Mutations in an antibody Fv against a NUDIX hydrolase

The target was a NUDIX hydrolase from Comamonadaceae, possibly a single domain of it: MEPQQEAPDEEPEPIEEYVPGTANGRNYMTRLCHFPDGPWYIDVIHIESLPPLHDSDRTWLTRAEAVQAADKLVADLAH

The starting Fv had these heavy (HC) and light (LC) chains, each numbered sequentially: VH: QVQLQESGPGLVKPSETLSLTCTVSGFNINKHLIHWVRQAPGKGLEWLGVIHPGGGTWYNTPFTSRLTISVDTSKNQFSLKLSSVTAADTAVYYCAREDDFPLAHWGQGTLVTVSS VL: EIVLTQSPDFQSVTPKEKVTITCRASQSVSDYLHWYQQKPDQSPKLLIKHASTLQSGIPSRFSGSGSGTDFTLTINSLEAEDAATYYCQQSYIIPYTFGQGTKLEIK

Here is the predicted structure of the unmutated complex.
């Protein structure tokens, strides 16, 4: 459990993990976040040689769905 | 209390491998990106590479064939190895923690001199 | 690779004066541009993040502005302790890159 630094209203911090991937010939690393028992979301995708992608408006019910969404986002980038 | 401390041999002979460690404390190493940056004497800063939690790495293009960055989570240590060094690799080497893109926490740096 | 070009390379300044340092990127870096201060024999210290956000613990005389390709670091009333080399750095596209540095000295 991460210590809370600025959470006077007791909002828990999301749980973060980094998920590597490769899509369309590009290596990427997704910072994937979720709340306990809550939805998953993509905080940022670091992409080799491209600007980072942010997708803070969408959530998924499962980790697998979020991972697949990250892979599709990178795969859909135009060359 | 975020702390990073570089250590290494100080002197390395040409053609050999430079090996450094960065010992960290005060944060969860699985939640942060660690970068390596160097600075030749009297020169500017040069970004070398980054290690992601879980061990993935990205290297600056000139170094892709010579540079290895790794982590030992049980020791809270990151390592840098640079093979086939020349005098051009003489520099102060820094490790730094990224805080959501900027490099917010830096070690003190360690000088490595490549000399015959 | 994104090249960052700072101006000037060197400036000798009087305390209490306003100092402006510029950083121009070879292509857009959005607001992924950060400023660092480095004093002799010390590691770099983050001053400004994301173009304009002051890092915690940094005096308010420091400010940053810009986006895209043109960025500015301002020291509104220079203190003697501000003598240092200043670097801009982009984190938009890997590899991350630094400007060549701007050295400030006190007259």
């Amino acid at each position: 459990m991460e210590p809370q630094q600025e959470a006077p209203d007791e909002e828990p911090e999301p749980i973060e993990e980094y998920v590597p991937g490769t899509a369309n010939g590009r290596n990427y690393m997704t910072r994937l976040c979720h709340f306990p028992d809550g939805p998953w979301y993509i905080d940022v995708i670091h992409i080799e040689s491209l600007p980072p992608l942010h997708d803070s408006d969408r959530t998924w019910l499962t980790r697998a769905e979020a991972v697949q969404a990250a892979d599709k986002l990178v795969a859909d980038l135009a060359h | 209390q975020v702390q990073l401390q570089e250590s290494g041999p100080g002197l390395v002979k040409p053609s050999e491998t430079l090996s450094l460690t960065c010992t960290v404390s005060g944060f969860n190493i699985n939640k942060h990106l660690i970068h390596w940056v160097r600075q030749a004497p009297g020169k500017g800063l040069e970004w070398l590479g980054v290690i992601h939690p879980g061990g993935g790495t990205w290297y600056n293009t000139p170094f892709t064939s010579r540079l290895t960055i790794s982590v030992d989570t049980s020791k809270n240590q990151f390592s840098l190895k640079l093979s086939s060094v020349t005098a051009a690799d003489t520099a102060v080497y820094y490790c730094a923690r990224e805080d959501d893109f900027p490099l917010a926490h830096w070690g003190q740096g360690t000088l490595v001199t490549v000399s015959s | 690779e994104i090249v960052l070009t700072q101006s000037p390379d060197f400036q000798s300044v009087t305390p209490k004066e306003k100092v402006t340092i510029t950083c121009r990127a070879s292509q857009s870096v959005s607001d992924y541009l950060h400023w660092y201060q480095q004093k002799p024999d010390q590691s770099p210290k983050l001053l400004i993040k994301h173009a304009s956000t002051l890092q915690s613990g940094i005096p308010s005389r420091f400010s940053g502005s810009g986006s895209g390709t043109d960025f500015t670091l301002t020291i509104n009333s220079l203190e003697a302790e501000d003598a240092a080399t200043y670097y801009c750095q982009q984190s938009y596209i890997i590899p991350y890159t630094f400007g060549q540095g701007t050295k400030l000295e006190i007259k």

All structures and outcomes described here were computed, and none was measured experimentally.

The first trial combined HC Phe101Leu/LC Tyr32Pro. The phenylalanine lay against target His46, Pro52 and His54, while the tyrosine touched target Pro52 and hydrogen-bonded to His54. The pair was predicted to weaken binding greatly, and no reliable pose emerged. Losing two aromatic rings from one patch probably hurt, and proline may also have distorted CDR-L1.

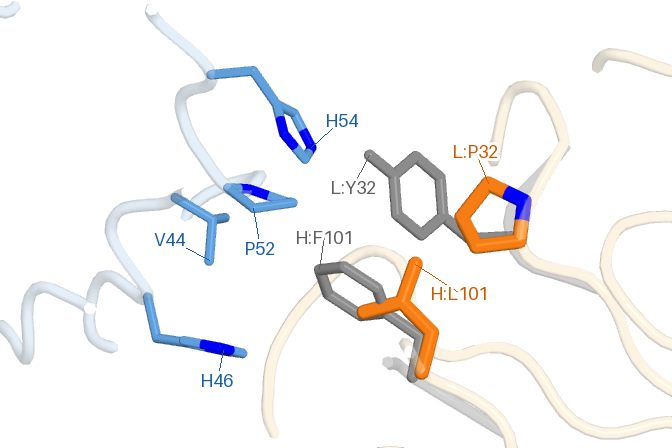
HC Phe101Leu/LC Tyr32Pro overlaid on the parent pose, with old side chains gray, new ones orange, and target Val44, His46, Pro52 and His54 blue. In every panel, a dashed line is a polar contact in that particular model; the text goes by what most predictions agree on, which may be fewer bonds.

LC Tyr32Arg changed only the tyrosine beside target Pro52 and His54. This variant was predicted to bind far more weakly and could not be placed with confidence. Arginine can donate hydrogen bonds, so the missing piece may have been the ring against the proline.

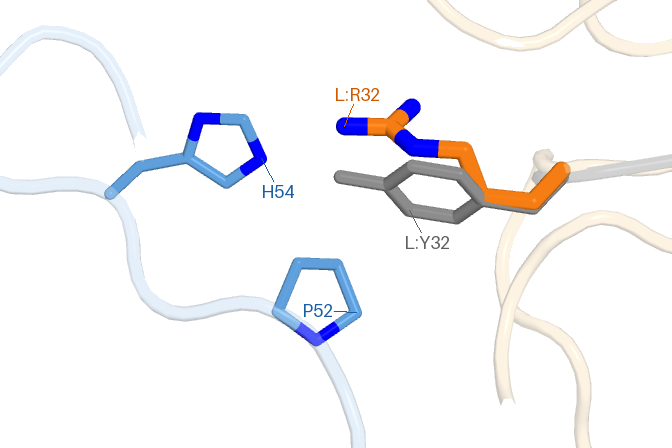
LC Tyr32Arg overlaid on the parent pose, beside target Pro52 and His54.

Next came HC Trp58Tyr/LC Tyr92Phe. The tryptophan covered target Tyr28, Met29, His46, Ile47 and Glu48, and the tyrosine rested on target Pro51 and Pro52. Although both positions stayed aromatic, the mutations were expected to reduce affinity sharply. With no dependable pose, neither the cause nor the responsible mutation could be identified.

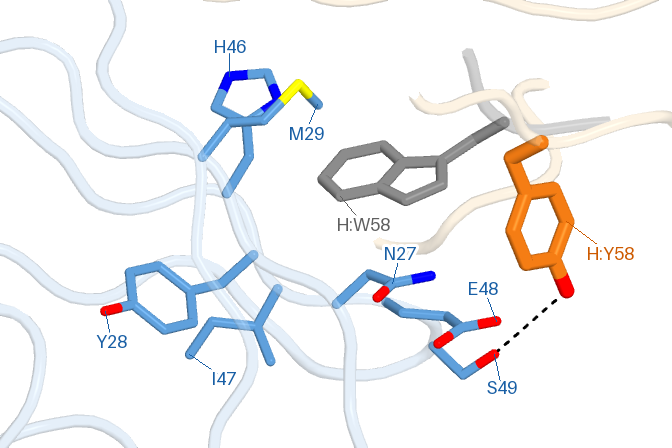
HC Trp58Tyr with target Asn27 to Met29 and His46 to Ser49.

HC Trp58Val/LC Ile93Phe replaced the same tryptophan along with an isoleucine that lay along target Ser49, Leu50 and Pro51. Predicted binding was much weaker, and the arrangement of the complex was uncertain. Valine may have been too short to cover the target's strands, or phenylalanine too bulky for its loop.

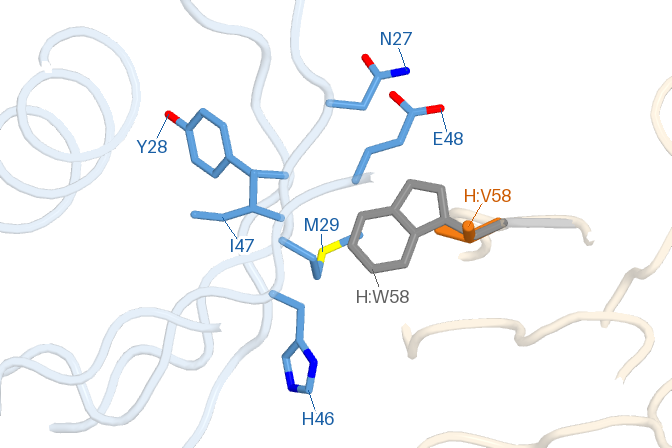
HC Trp58Val overlaid on the parent pose, with target Asn27 to Met29 and His46 to Glu48.

HC Phe101Gln altered just the CDR-H3 residue touching target His46, Pro52 and His54. It was expected to reduce affinity greatly and gave no convincing pose. A flexible polar amide was probably a poor substitute for a flat ring among histidine and proline side chains.

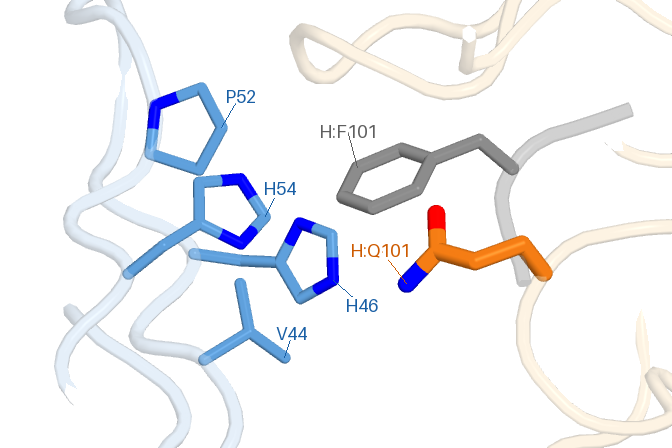
HC Phe101Gln with target Val44, His46, Pro52 and His54.

In HC Gly56Lys/LC Tyr92Arg, the original glycine only grazed target Met29, whereas the tyrosine sat on target Pro51 and Pro52. The variant was predicted to bind much more weakly, without a well-defined pose. Loss of the ring over the prolines was a plausible cause, but so was putting a long, charged side chain in place of a loop glycine.

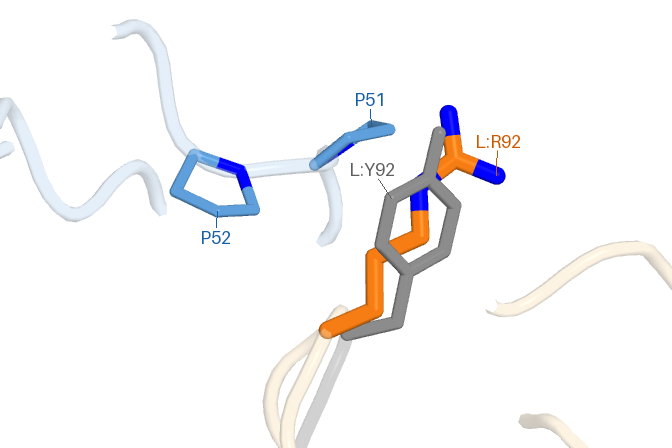
LC Tyr92Arg overlaid on the parent pose, beside target Pro51 and Pro52.

HC His52Phe/Trp58Phe changed two CDR-H2 residues, the histidine against target Met29 and the tryptophan spanning target Tyr28, Met29 and His46 to Glu48. Together they were predicted to strengthen binding greatly, and the variant became the parent sequence. HC Phe52 reached target Tyr18 and His46 as well as Met29, while HC Phe58 gained target Asn27 and let go of Ile47. A hydrogen bond also appeared between the backbones of LC Ile94 and target Ser49. Two phenyl rings seemed to fit the strand surface better, though neither could be credited alone.

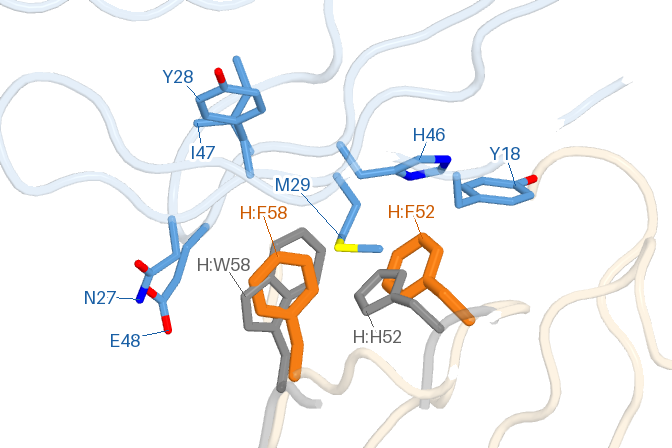
HC His52Phe/Trp58Phe with target Tyr18, Asn27 to Met29 and His46 to Glu48.

On that background, HC Pro53Ser/Phe58Leu replaced a proline touching target Tyr18 and the ring lying over target Asn27 to Met29, His46 and Glu48. The pair was expected to reduce affinity substantially. The serine made no lasting contact, the leucine kept only target Asn27, Met29 and Glu48, and HC Phe52 lost target His46. CDR-H2 packing had apparently thinned at several points.

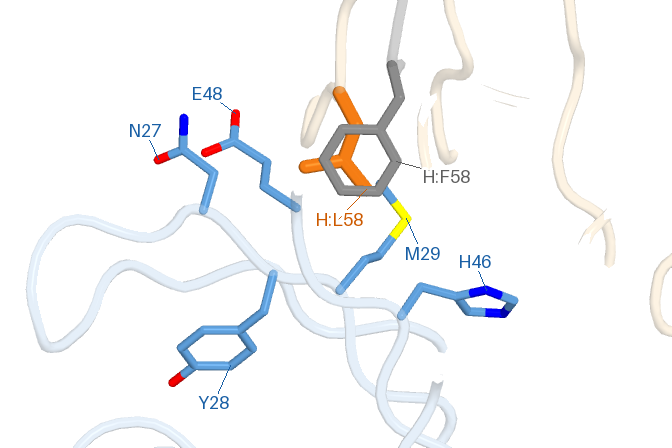
HC Phe58Leu with target Asn27, Tyr28, Met29, His46 and Glu48.

HC Phe58Arg exchanged that same ring on its own. It was predicted to weaken binding severely. Arginine merely brushed target Glu48, despite their opposite charges. HC Phe101 also lost target His54, and the bond from LC Ile94 to target Ser49 disappeared, suggesting that the ring had helped seat neighbouring loops.

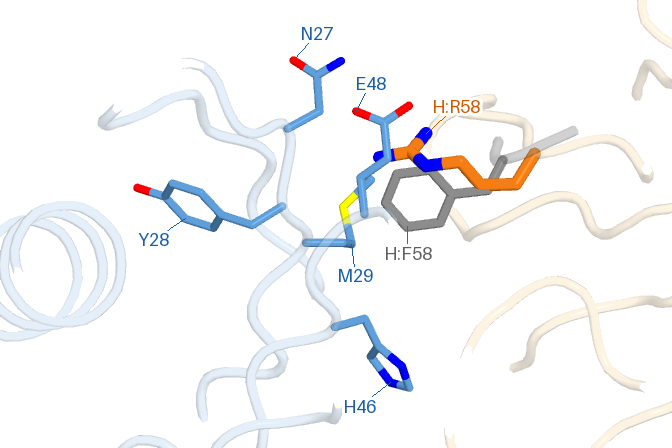
HC Phe58Arg with target Asn27, Tyr28, Met29, His46 and Glu48.

HC Phe101Trp enlarged the ring facing target His46, Pro52 and His54. The mutation was expected to enhance affinity and was carried forward. Tryptophan kept target His46 and Pro52 and traded His54 for Val44. The broader indole probably reached more nonpolar surface on the strand, an aromatic preference consistent with the glutamine and leucine trials.

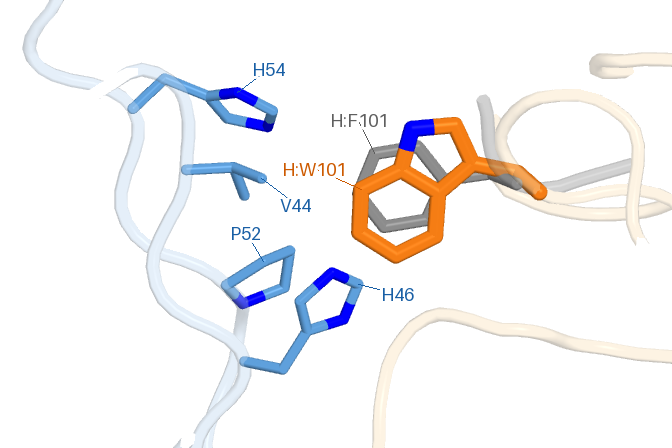
HC Phe101Trp with target Val44, His46, Pro52 and His54.

HC Leu33Ile moved the branch point of a side chain resting on target Tyr18. Predicted binding was essentially unchanged, and the parent sequence kept leucine. Isoleucine touched the same tyrosine, so either aliphatic shape seemed to serve.

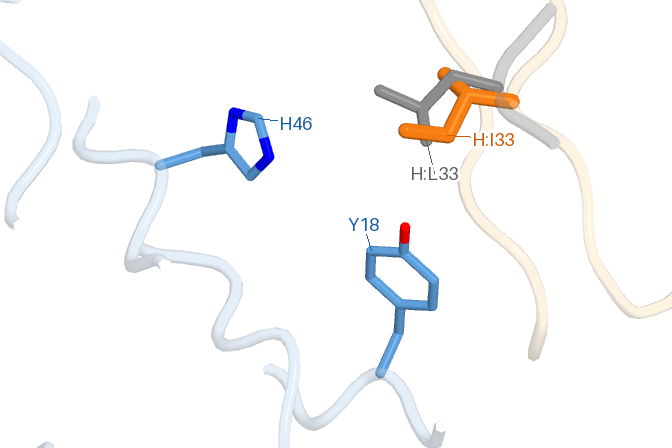
HC Leu33Ile with target Tyr18 and His46.

LC Ile94Thr altered the CDR-L3 residue whose backbone bonded to that of target Ser49. The variant was predicted to bind more tightly and became the parent sequence. Threonine hydrogen-bonded to the target Ser49 backbone, and HC Phe58 picked up target Ile47. A smaller side chain bearing a hydroxyl may have suited this polar stretch of backbone and let the surfaces settle closer.

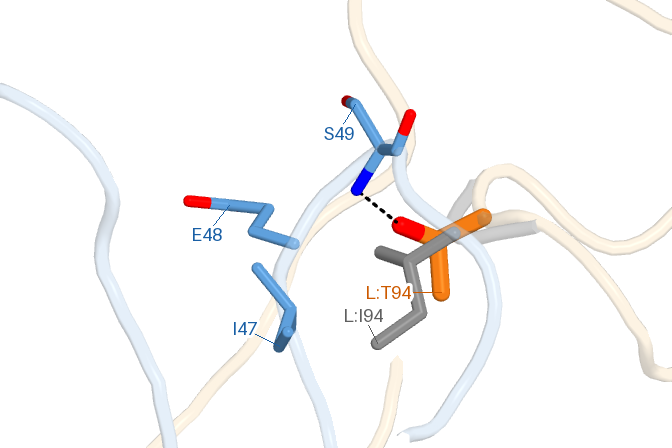
LC Ile94Thr with target Ile47, Glu48 and Ser49.

HC Phe52Trp enlarged the ring set among target Tyr18, Met29 and His46. It was expected to reduce affinity and was not kept. Tryptophan touched the same residues, but HC Phe58 lost target Met29, so the extra bulk may have displaced a neighbour without reaching anything new.

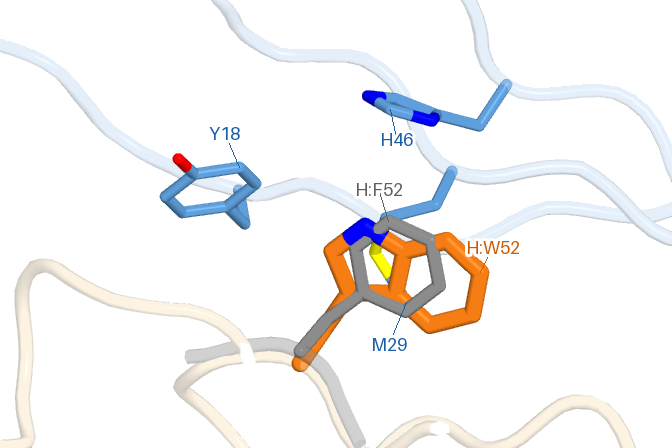
HC Phe52Trp with target Tyr18, Met29 and His46.

LC Ile93Thr/Thr94Ala changed the isoleucine along target Ser49 to Pro51 and the threonine bonded to the Ser49 backbone. The pair was predicted to weaken binding, leaving the parent sequence in place. LC Thr93 no longer reached target Pro51, and LC Ala94 only skimmed target Ser49. Either the reduced packing or the lost hydrogen bond could have been responsible.

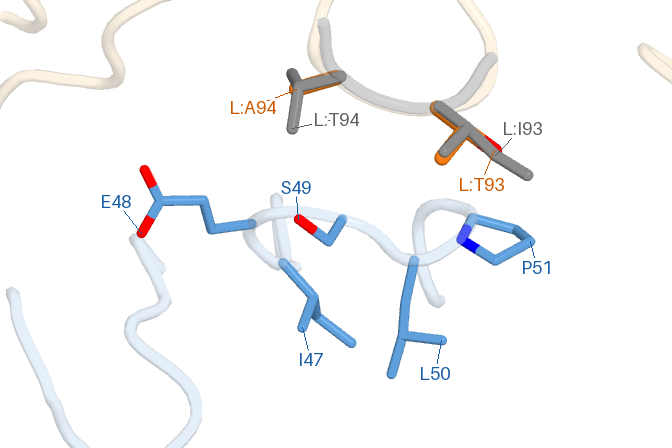
LC Ile93Thr/Thr94Ala with target Ile47 to Pro51.

HC Lys31Asn replaced a CDR-H1 lysine that had no consistent contact with the target. Affinity was expected to stay about the same, and lysine was retained. Asparagine found no stable partner either, which probably explained the indifference.

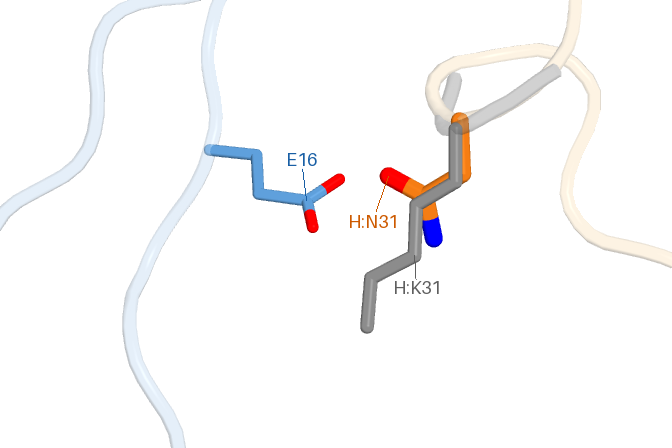
HC Lys31Asn with target Glu16.

The best design overall carried HC His52Phe/Trp58Phe/Phe101Trp and LC Ile94Thr. It had a confidently modelled interface and was predicted to bind far more tightly than the starting Fv: VH: QVQLQESGPGLVKPSETLSLTCTVSGFNINKHLIHWVRQAPGKGLEWLGVIFPGGGTFYNTPFTSRLTISVDTSKNQFSLKLSSVTAADTAVYYCAREDDWPLAHWGQGTLVTVSS VL: EIVLTQSPDFQSVTPKEKVTITCRASQSVSDYLHWYQQKPDQSPKLLIKHASTLQSGIPSRFSGSGSGTDFTLTINSLEAEDAATYYCQQSYITPYTFGQGTKLEIK

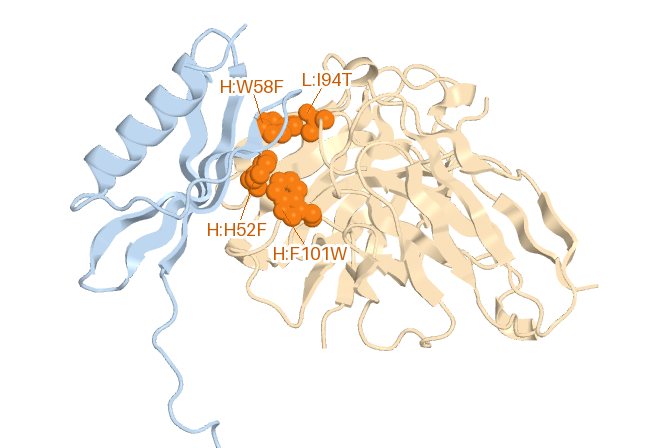
The final complex, with the target pale blue, the binder pale orange and side chains that differ from the start as orange spheres.

Against this target, the predictions favored aromatic rings of the right size over the strands. Phenylalanines at HC 52 and 58 shared target Met29 and His46, and tryptophan at HC 101 spanned target Val44, His46 and Pro52. HC Pro53 and either leucine or isoleucine at HC 33 lay against target Tyr18. Along the target loop from Ser49 to His54, the favored design kept tyrosines at LC 32 and 92 on the prolines, isoleucine at LC 93, and a hydrogen-bonding threonine at LC 94. The case for HC 53, LC 92 and LC 93 was less certain, since they were only changed alongside other positions.

The predictions disfavored arginine at HC 58 or LC 32, glutamine at HC 101, and the extra bulk of tryptophan at HC 52. Paired mutations that swapped an interface ring for an aliphatic side chain also fared poorly, as did one pair of aromatic swaps, so keeping a ring was not enough in itself.